# Minibinder edits against an archaeal pyridoxamine 5'-phosphate oxidase putative domain-containing protein

Target sequence: MVSLPENVMKLVNDPSAVKILATADAQGNAHAIQVGSLSAPDANTIVFGAVLMKTTGKNLENMKANGKKMSILVSGGKESYSISASIKDYQTSGPVVDGMNEHLAAIHLRAAGVWIVEPAEVFDQGASPNAGNKIA

Starting binder sequence: SRANTPQGREFLRRIDALEERAETASLEELEEIFAQIREIAREMQRDAGIDKKFVRAFAAQQMDGPTEKDLPEVREVARGLAQAMKDKLRAAQ

Predicted structure:
């Protein structure tokens, strides 16, 4: 478990940032989707809602059961970070889900549940002196 | 509001047509409907001044491998996106 650096957490919480989830199926085939519901409620926690999340949801279930980490790519402006994350929980009810669905209701969407993941490594992927380096 | 202009009414007509098509659409047709929703959202930003942040939210929603059993859910998401576009257009000045 690592804490997201302040600049990384700021980008993760920026609604205009591009946020991509990378997962793999049981055969190791890569799969990626963009999501709009991803945020960091604190420096050690990333959450995202399952809005029509079928292939990705199946991959996350399998990866969680097998102790595999997912990757999250966040990009905005000249900044880009990749976050290797441990898959901790999937909740279908409770205050985290209620908060997510309050947010999503404003755009007439609903998450079936909320994935809760924990940062394990953070890499700078932007056009900077730290490009490619592990920064947490 | 921008919904009460000839351009706004045309956007609403196009969105309503997609919403109606989605009620009985196949998965293949829904892929096209999602693509058209994204295109209308881009046009609304370009031509009606709708906030880029809102359009980004629409670009992020993908089907992500549904099967036939998921059709009611896919259709519900399409309706939600259509309604969100109409709400935003009606709220725009």
């Amino acid at each position: 478990m690592v804490s997201l650096p302040e600049n990384v957490m700021k980008l993760v919480n920026d609604p205009s940032a591009v946020k991509i989830l990378a997962t793999a199926d049981a055969q190791g085939n890569a799969h990626a989707i963009q999501v709009g519901s991803l945020s960091a409620p604190d420096a050690n926690t990333i959450v995202f809602g399952a809005v029509l999340m079928k292939t990705t949801g199946k991959n996350l279930e399998n990866m969680k059961a097998n102790g595999k980490k997912m990757s999250i790519l966040v990009s905005g402006g000249k900044e880009s970070y990749s976050i290797s994350a441990s898959i901790k929980d999937y909740q279908t009810s409770g205050p985290v889900v209620d908060g997510m669905n309050e947010h999503l209701a404003a755009i007439h969407l609903r998450a079936a549940g909320v994935w809760i993941v924990e940062p394990a490594e953070v890499f700078d992927q932007g056009a900077s002196p730290n490009a490619g380096n592990k920064i947490a | 509001s921008r919904a009460n202009t000839p351009q706004g009414r045309e956007f609403l007509r196009r969105i309503d047509a997609l919403e109606e098509r989605a009620e009985t659409a196949s998965l293949e047709e829904l892929e096209e409907i999602f693509a058209q929703i994204r295109e209308i959202a881009r046009e609304m930003q370009r031509d009606a001044g709708i906030d880029k942040k809102f359009v980004r939210a629409f670009a992020a929603q993908q089907m992500d491998g549904p099967t036939e059993k998921d059709l009611p859910e896919v259709r519900e998401v399409a309706r939600g996106l259509a309604q969100a576009m109409k709400d935003k257009l009606r709220a725009a000045q």

All structures and binding outcomes here were computed, not measured.

## Helix 3, the following loop and helix 4

Under R56→D/G65→S, predicted affinity fell below that of the reference, the best design so far and initially the starting binder. In helix 3, R56 had hydrogen-bonded to the backbone of target S16 and packed against target S16 and V18, whereas the shorter aspartate only grazed S16. Loop residue S65 gained a hydrogen bond to target T55, but the pair was not kept.

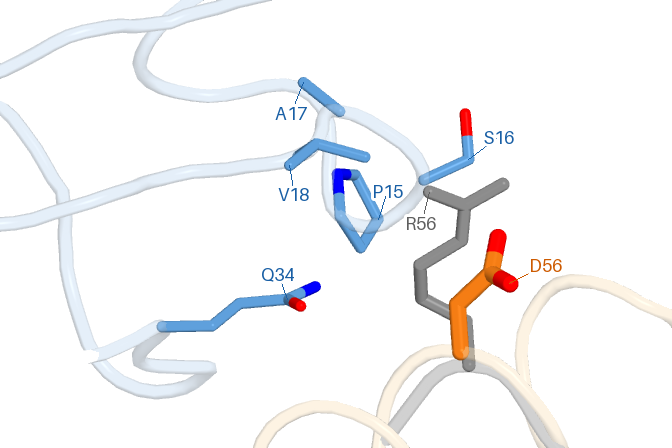
R56→D near target S16 and V18, with the old side chain gray, the new one orange and target residues blue. These views use one predicted model apiece and draw its polar contacts as dashes; the discussion ignores those that don't recur across predictions.

By the model's reckoning, E73→I/L81→D in helix 4 made a far weaker binder, with no reliable pose. E73 had formed a salt bridge with target K54, and L81 had rested against target L109. Removing a charge pair and placing a charge beside leucine could each have been costly.

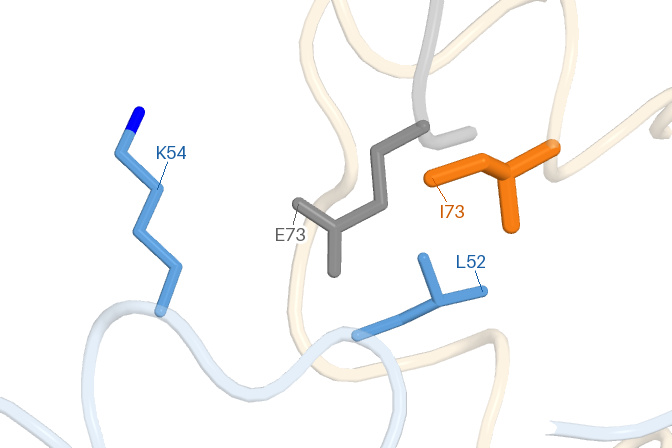
E73→I near target L52 and K54.

The effect of K53→R/A60→I in helix 3 on predicted binding was negligible, and the reference stood. Binder residue 53 shifted from target P15 to S16. Isoleucine lay against target Q34 and V35 as alanine had, so its bulk found no new partner.

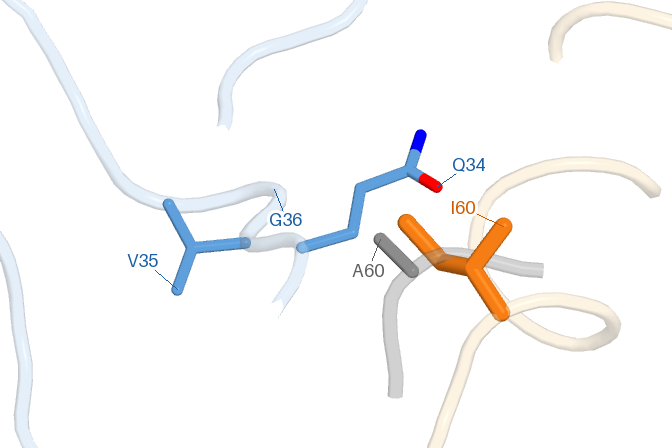
A60→I near target Q34, V35 and G36.

Variant K53→I/E73→W had a predicted affinity similar to the reference and was not retained. I53 touched target P15 and S16. Tryptophan gave up the salt bridge to target K54 but hydrogen-bonded to the target V51 backbone and reached R110, A111 and A112. These gains may have offset that loss and the backbone bonds lost by binder Q61 and Q62.

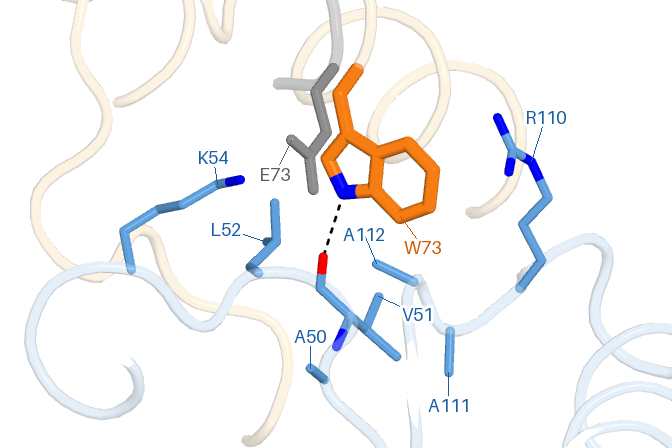
E73→W near target V51, K54 and R110–A112.

With A60→I/D64→S, predicted affinity dropped sharply. Loop residue D64 had hydrogen-bonded to target H31 and T56 and to the backbone of target K54–T56. Serine kept much of this network but lacked the charge, and binder Q61 lost its hold on target V51. Since A60→I had been tolerated earlier, losing the carboxylate was the likelier cause.

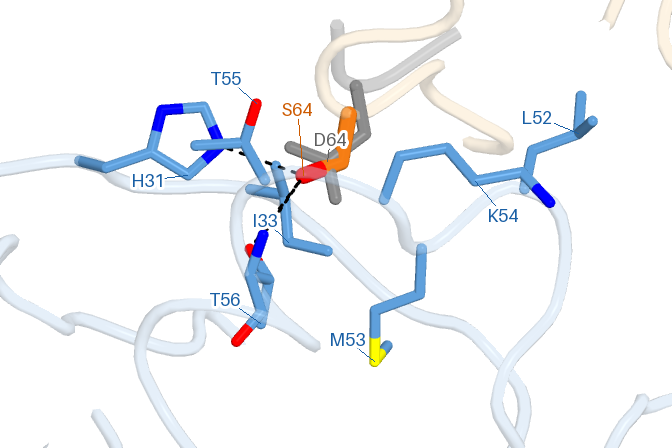
D64→S near target H31, I33 and L52–T56.

The model rated A60→S/G80→N a stronger binder, and it became the reference. Serine kept alanine's packing and added a hydrogen bond to target Q34. In helix 4, G80 had hardly reached the target, whereas asparagine lay against target H108 and hydrogen-bonded to its backbone. Either new polar contact could have contributed.

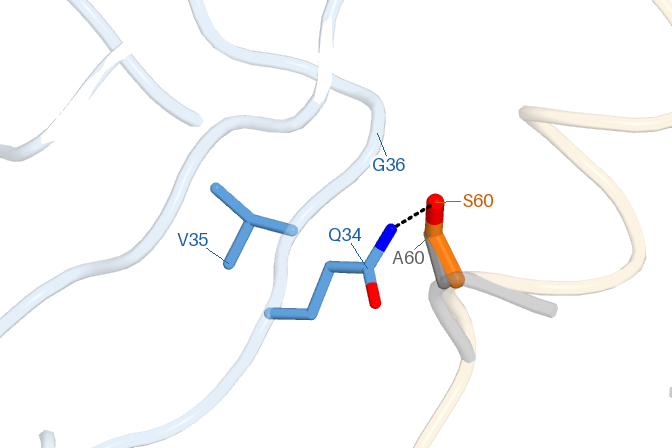
A60→S near target Q34, V35 and G36.

K52→E/S60→Q in helix 3 reduced predicted binding. Binder residue 52 lost its contact with target S16. The longer glutamine still touched target Q34 but lost the hydrogen bond and the packing on V35, suggesting a poorer fit than serine.

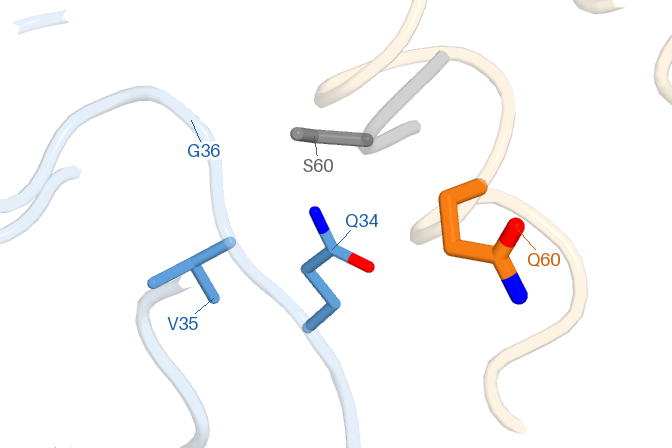
S60→Q near target Q34, V35 and G36.

For S60→D/G65→A, computed affinity was much lower than for the reference. Aspartate kept the hydrogen bond to target Q34, and alanine, like glycine, only brushed target K54 and T55. The contacts did not explain so large a drop, although a partly buried charge or a loop that needs glycine's flexibility might.

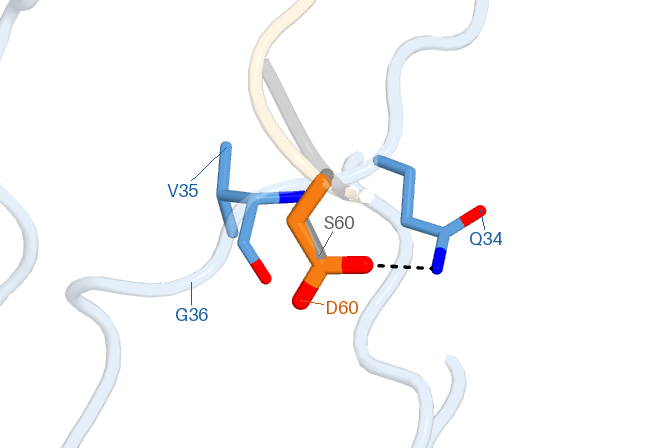
S60→D near target Q34, V35 and G36.

## The loop and its flanking helices

Under P66→N/A82→L, predicted affinity rose, and both edits were carried into the reference. Loop residue N66 only skimmed target L52 and K54, and helix 4 residue 82 had no stable target contact before or after. Binder D64 regained a backbone hydrogen bond with target K54 and binder V77 reached target V51, although other contacts lapsed. The benefit was probably indirect, through loop geometry or helix packing.

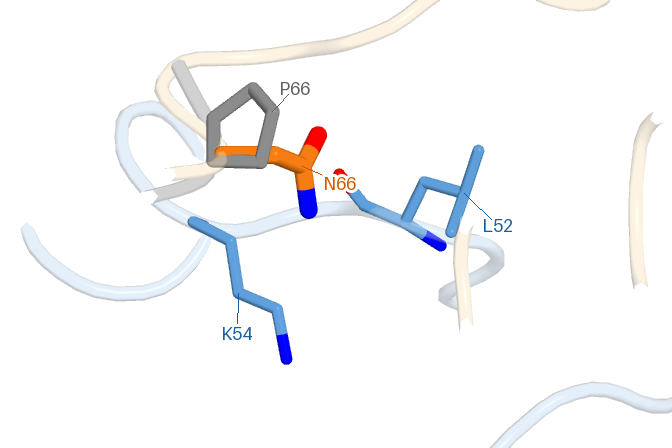
P66→N near target L52 and K54.

As modelled, K52→Y/D64→A bound far more weakly than the reference. Alanine cannot make side-chain hydrogen bonds, and the D64 network shrank to a backbone bond with target T55. Tyrosine lost contact with target S16, and binder F34 in helix 2 left target L52.

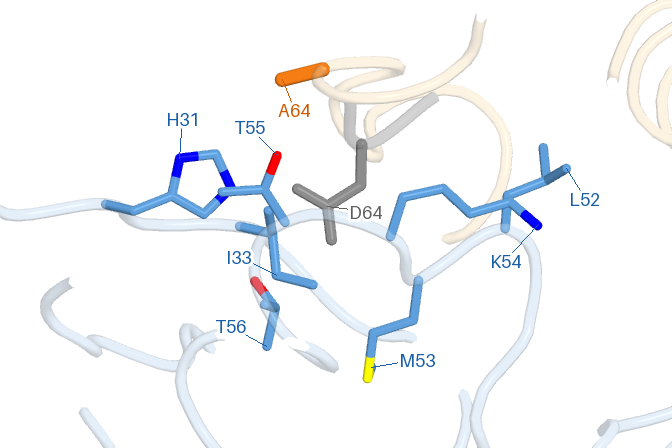
D64→A near target H31, I33 and L52–T56.

K53→S/G65→E greatly reduced predicted target engagement. Serine still touched target P15, and glutamate gained a hydrogen bond to target T55. However, binder Q62 and D64 lost bonds to the backbone of target Q34 and K54, respectively, consistent with a loop disturbed by replacing glycine.

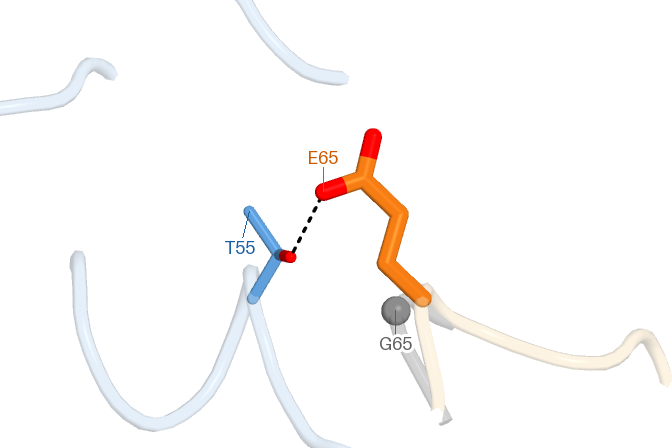
G65→E near target T55.

Variant K52→L/N66→P had lower predicted affinity than the reference. Leucine lost the contact with target S16, and the restored proline only grazed target K54. Binder F34 and R56 also lost packing on target L52 and S16, respectively. The result fitted a preference for asparagine over proline in the loop but did not isolate it.

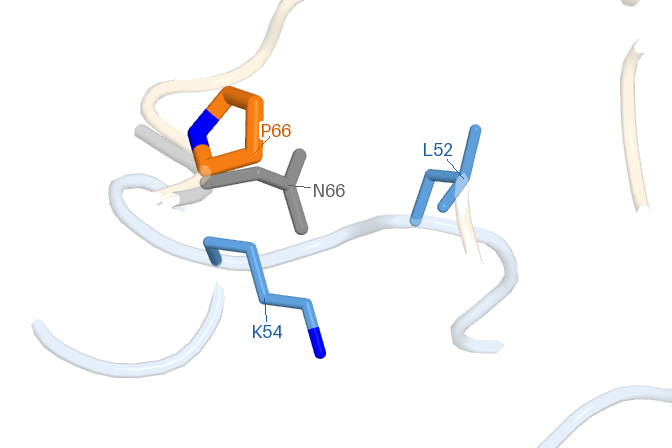
N66→P near target L52 and K54.

## Contacts with the target's strands and I107 region

With R56→Y/F58→Y in helix 3, predicted affinity went down. Y56 kept packing on target S16 and V18 but lost arginine's hydrogen bonds to the S16 backbone and Q34. Y58 met target I107 as phenylalanine had, which pointed to the lost arginine as the likelier cause.

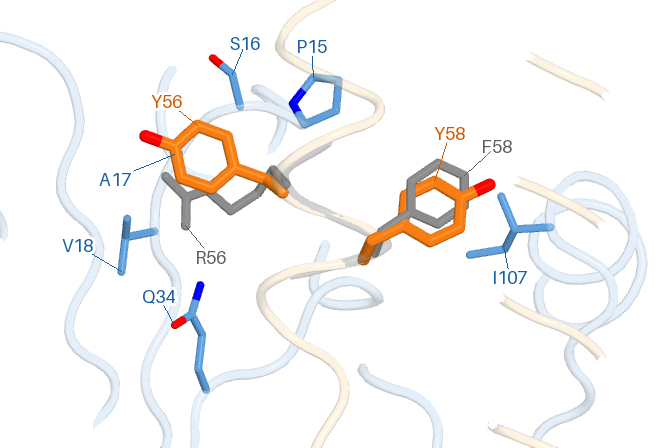
R56→Y/F58→Y near target S16, V18, Q34 and I107.

By the model's estimate, K52→Y/V77→S was a much weaker binder than the reference. This time tyrosine stayed against target S16. In helix 4, valine had covered target V51 and L52, whereas serine reached only L52. A small polar group probably suited this hydrophobic patch poorly, though K52→Y may have shared the cost.

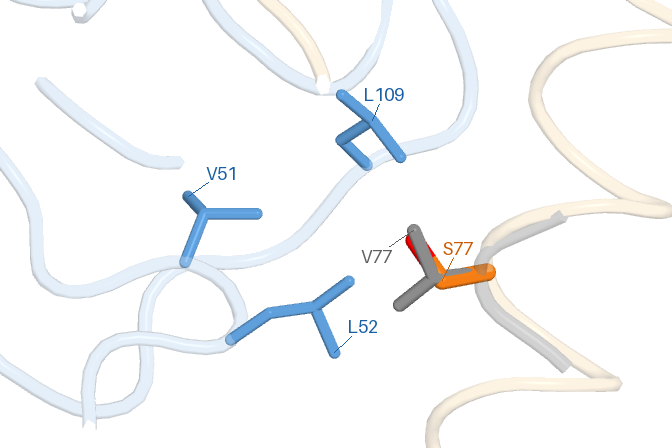
V77→S near target V51, L52 and L109.

The effect of Q62→W/Q83→V was a decline in predicted binding. In the loop, Q62 had packed on target I33 and hydrogen-bonded to the Q34 backbone. Tryptophan instead lay against target V51, I107 and L109, and binder S60 lost its bond to target Q34. Neither this new packing nor closer contact between helix 4 residue 83 and target H108 appeared to compensate.

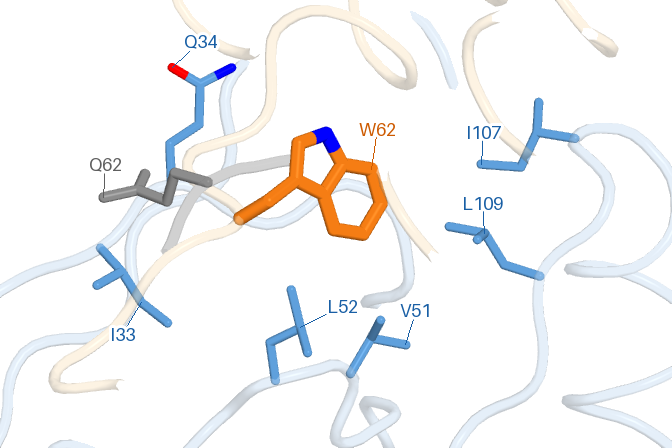
Q62→W near target I33, Q34, V51, I107 and L109.

Variant Q7→A/K69→E matched the reference in predicted affinity and was not adopted. These positions, in helices 1 and 4, had no persistent target contact with either side chain, consistent with the neutral result.

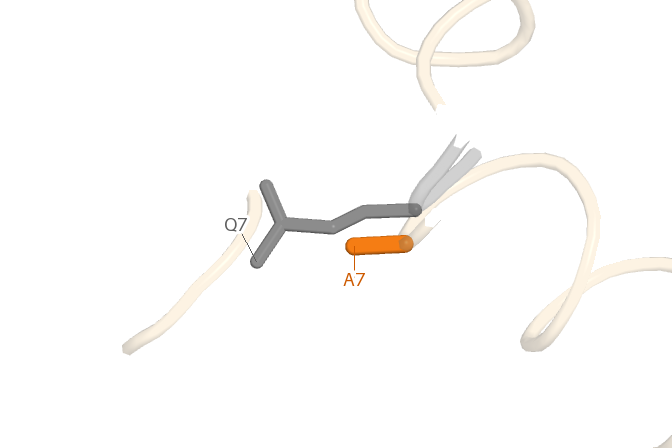
Q7→A, with no target residue close enough to be drawn.

Under D64→V/V74→E, predicted affinity fell steeply, and no dependable pose emerged. Valine could not supply the side-chain hydrogen bonds of D64. Glutamate introduced a charge where helix 4 residue V74 had packed against target L52. Either change could have undermined the interface.

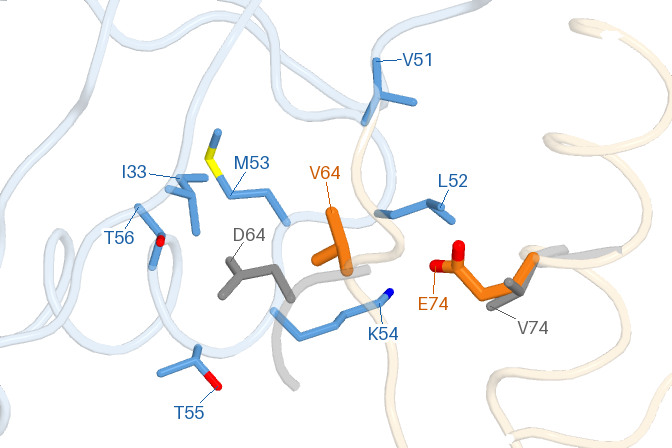
D64→V/V74→E laid onto the earlier design's pose, near target I33 and V51–T56.

The model judged K52→I/F58→M as good a binder as the reference, which stayed unchanged. F58 had packed on target I107, and flexible methionine also reached target G36, S37, V51, L104 and L109. Isoleucine lost target S16, and binder F34, K53 and R56 lost packing contacts, perhaps cancelling the gain.

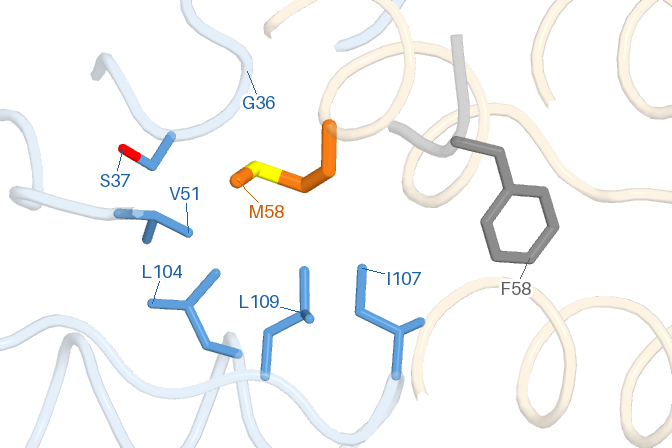
F58→M with the old binder laid onto the new pose, near target G36, S37, V51, L104, I107 and L109.

## The whole interface

The best design carried A60→S/P66→N/G80→N/A82→L. It was predicted to bind more strongly than the starting binder, with a confidently modelled interface.

Final sequence: SRANTPQGREFLRRIDALEERAETASLEELEEIFAQIREIAREMQRDAGIDKKFVRAFASQQMDGNTEKDLPEVREVARNLLQAMKDKLRAAQ

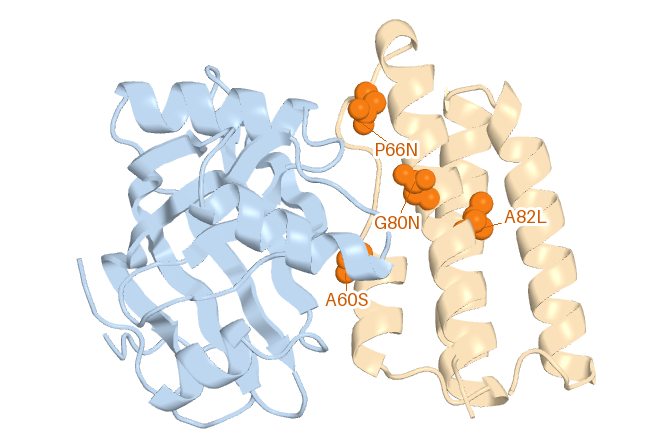
The final complex, with the target pale blue, the binder pale orange and side chains that differ from the start as orange spheres.

Because edits came in pairs, preferences at single positions are inferences. The predictions favored aspartate at binder position 64, hydrogen-bonded to target H31 and the K54–T56 stretch. Every design replacing it fared far worse. They also favored keeping glycine at 65 and a loop with N66, which arrived together with L82.

Along binder helix 3 and into the loop, the predictions favored hydrogen bonding: R56 to target S16 and Q34, a small neutral S60 to target Q34, and Q62 to that residue's backbone. N80 in helix 4 similarly paired with the target H108 backbone. Nonpolar side chains suited binder positions 74 and 77 against target V51 and L52, position 81 against target L109, and position 58 against target I107.

The predictions argued against polar or charged residues at binder positions 74, 77 and 81, aspartate at 60, and aromatic rings in place of R56 or Q62. Binder positions 7, 53 and 69 tolerated some change, as did 73 with tryptophan, but additional contacts alone did not ensure stronger predicted binding.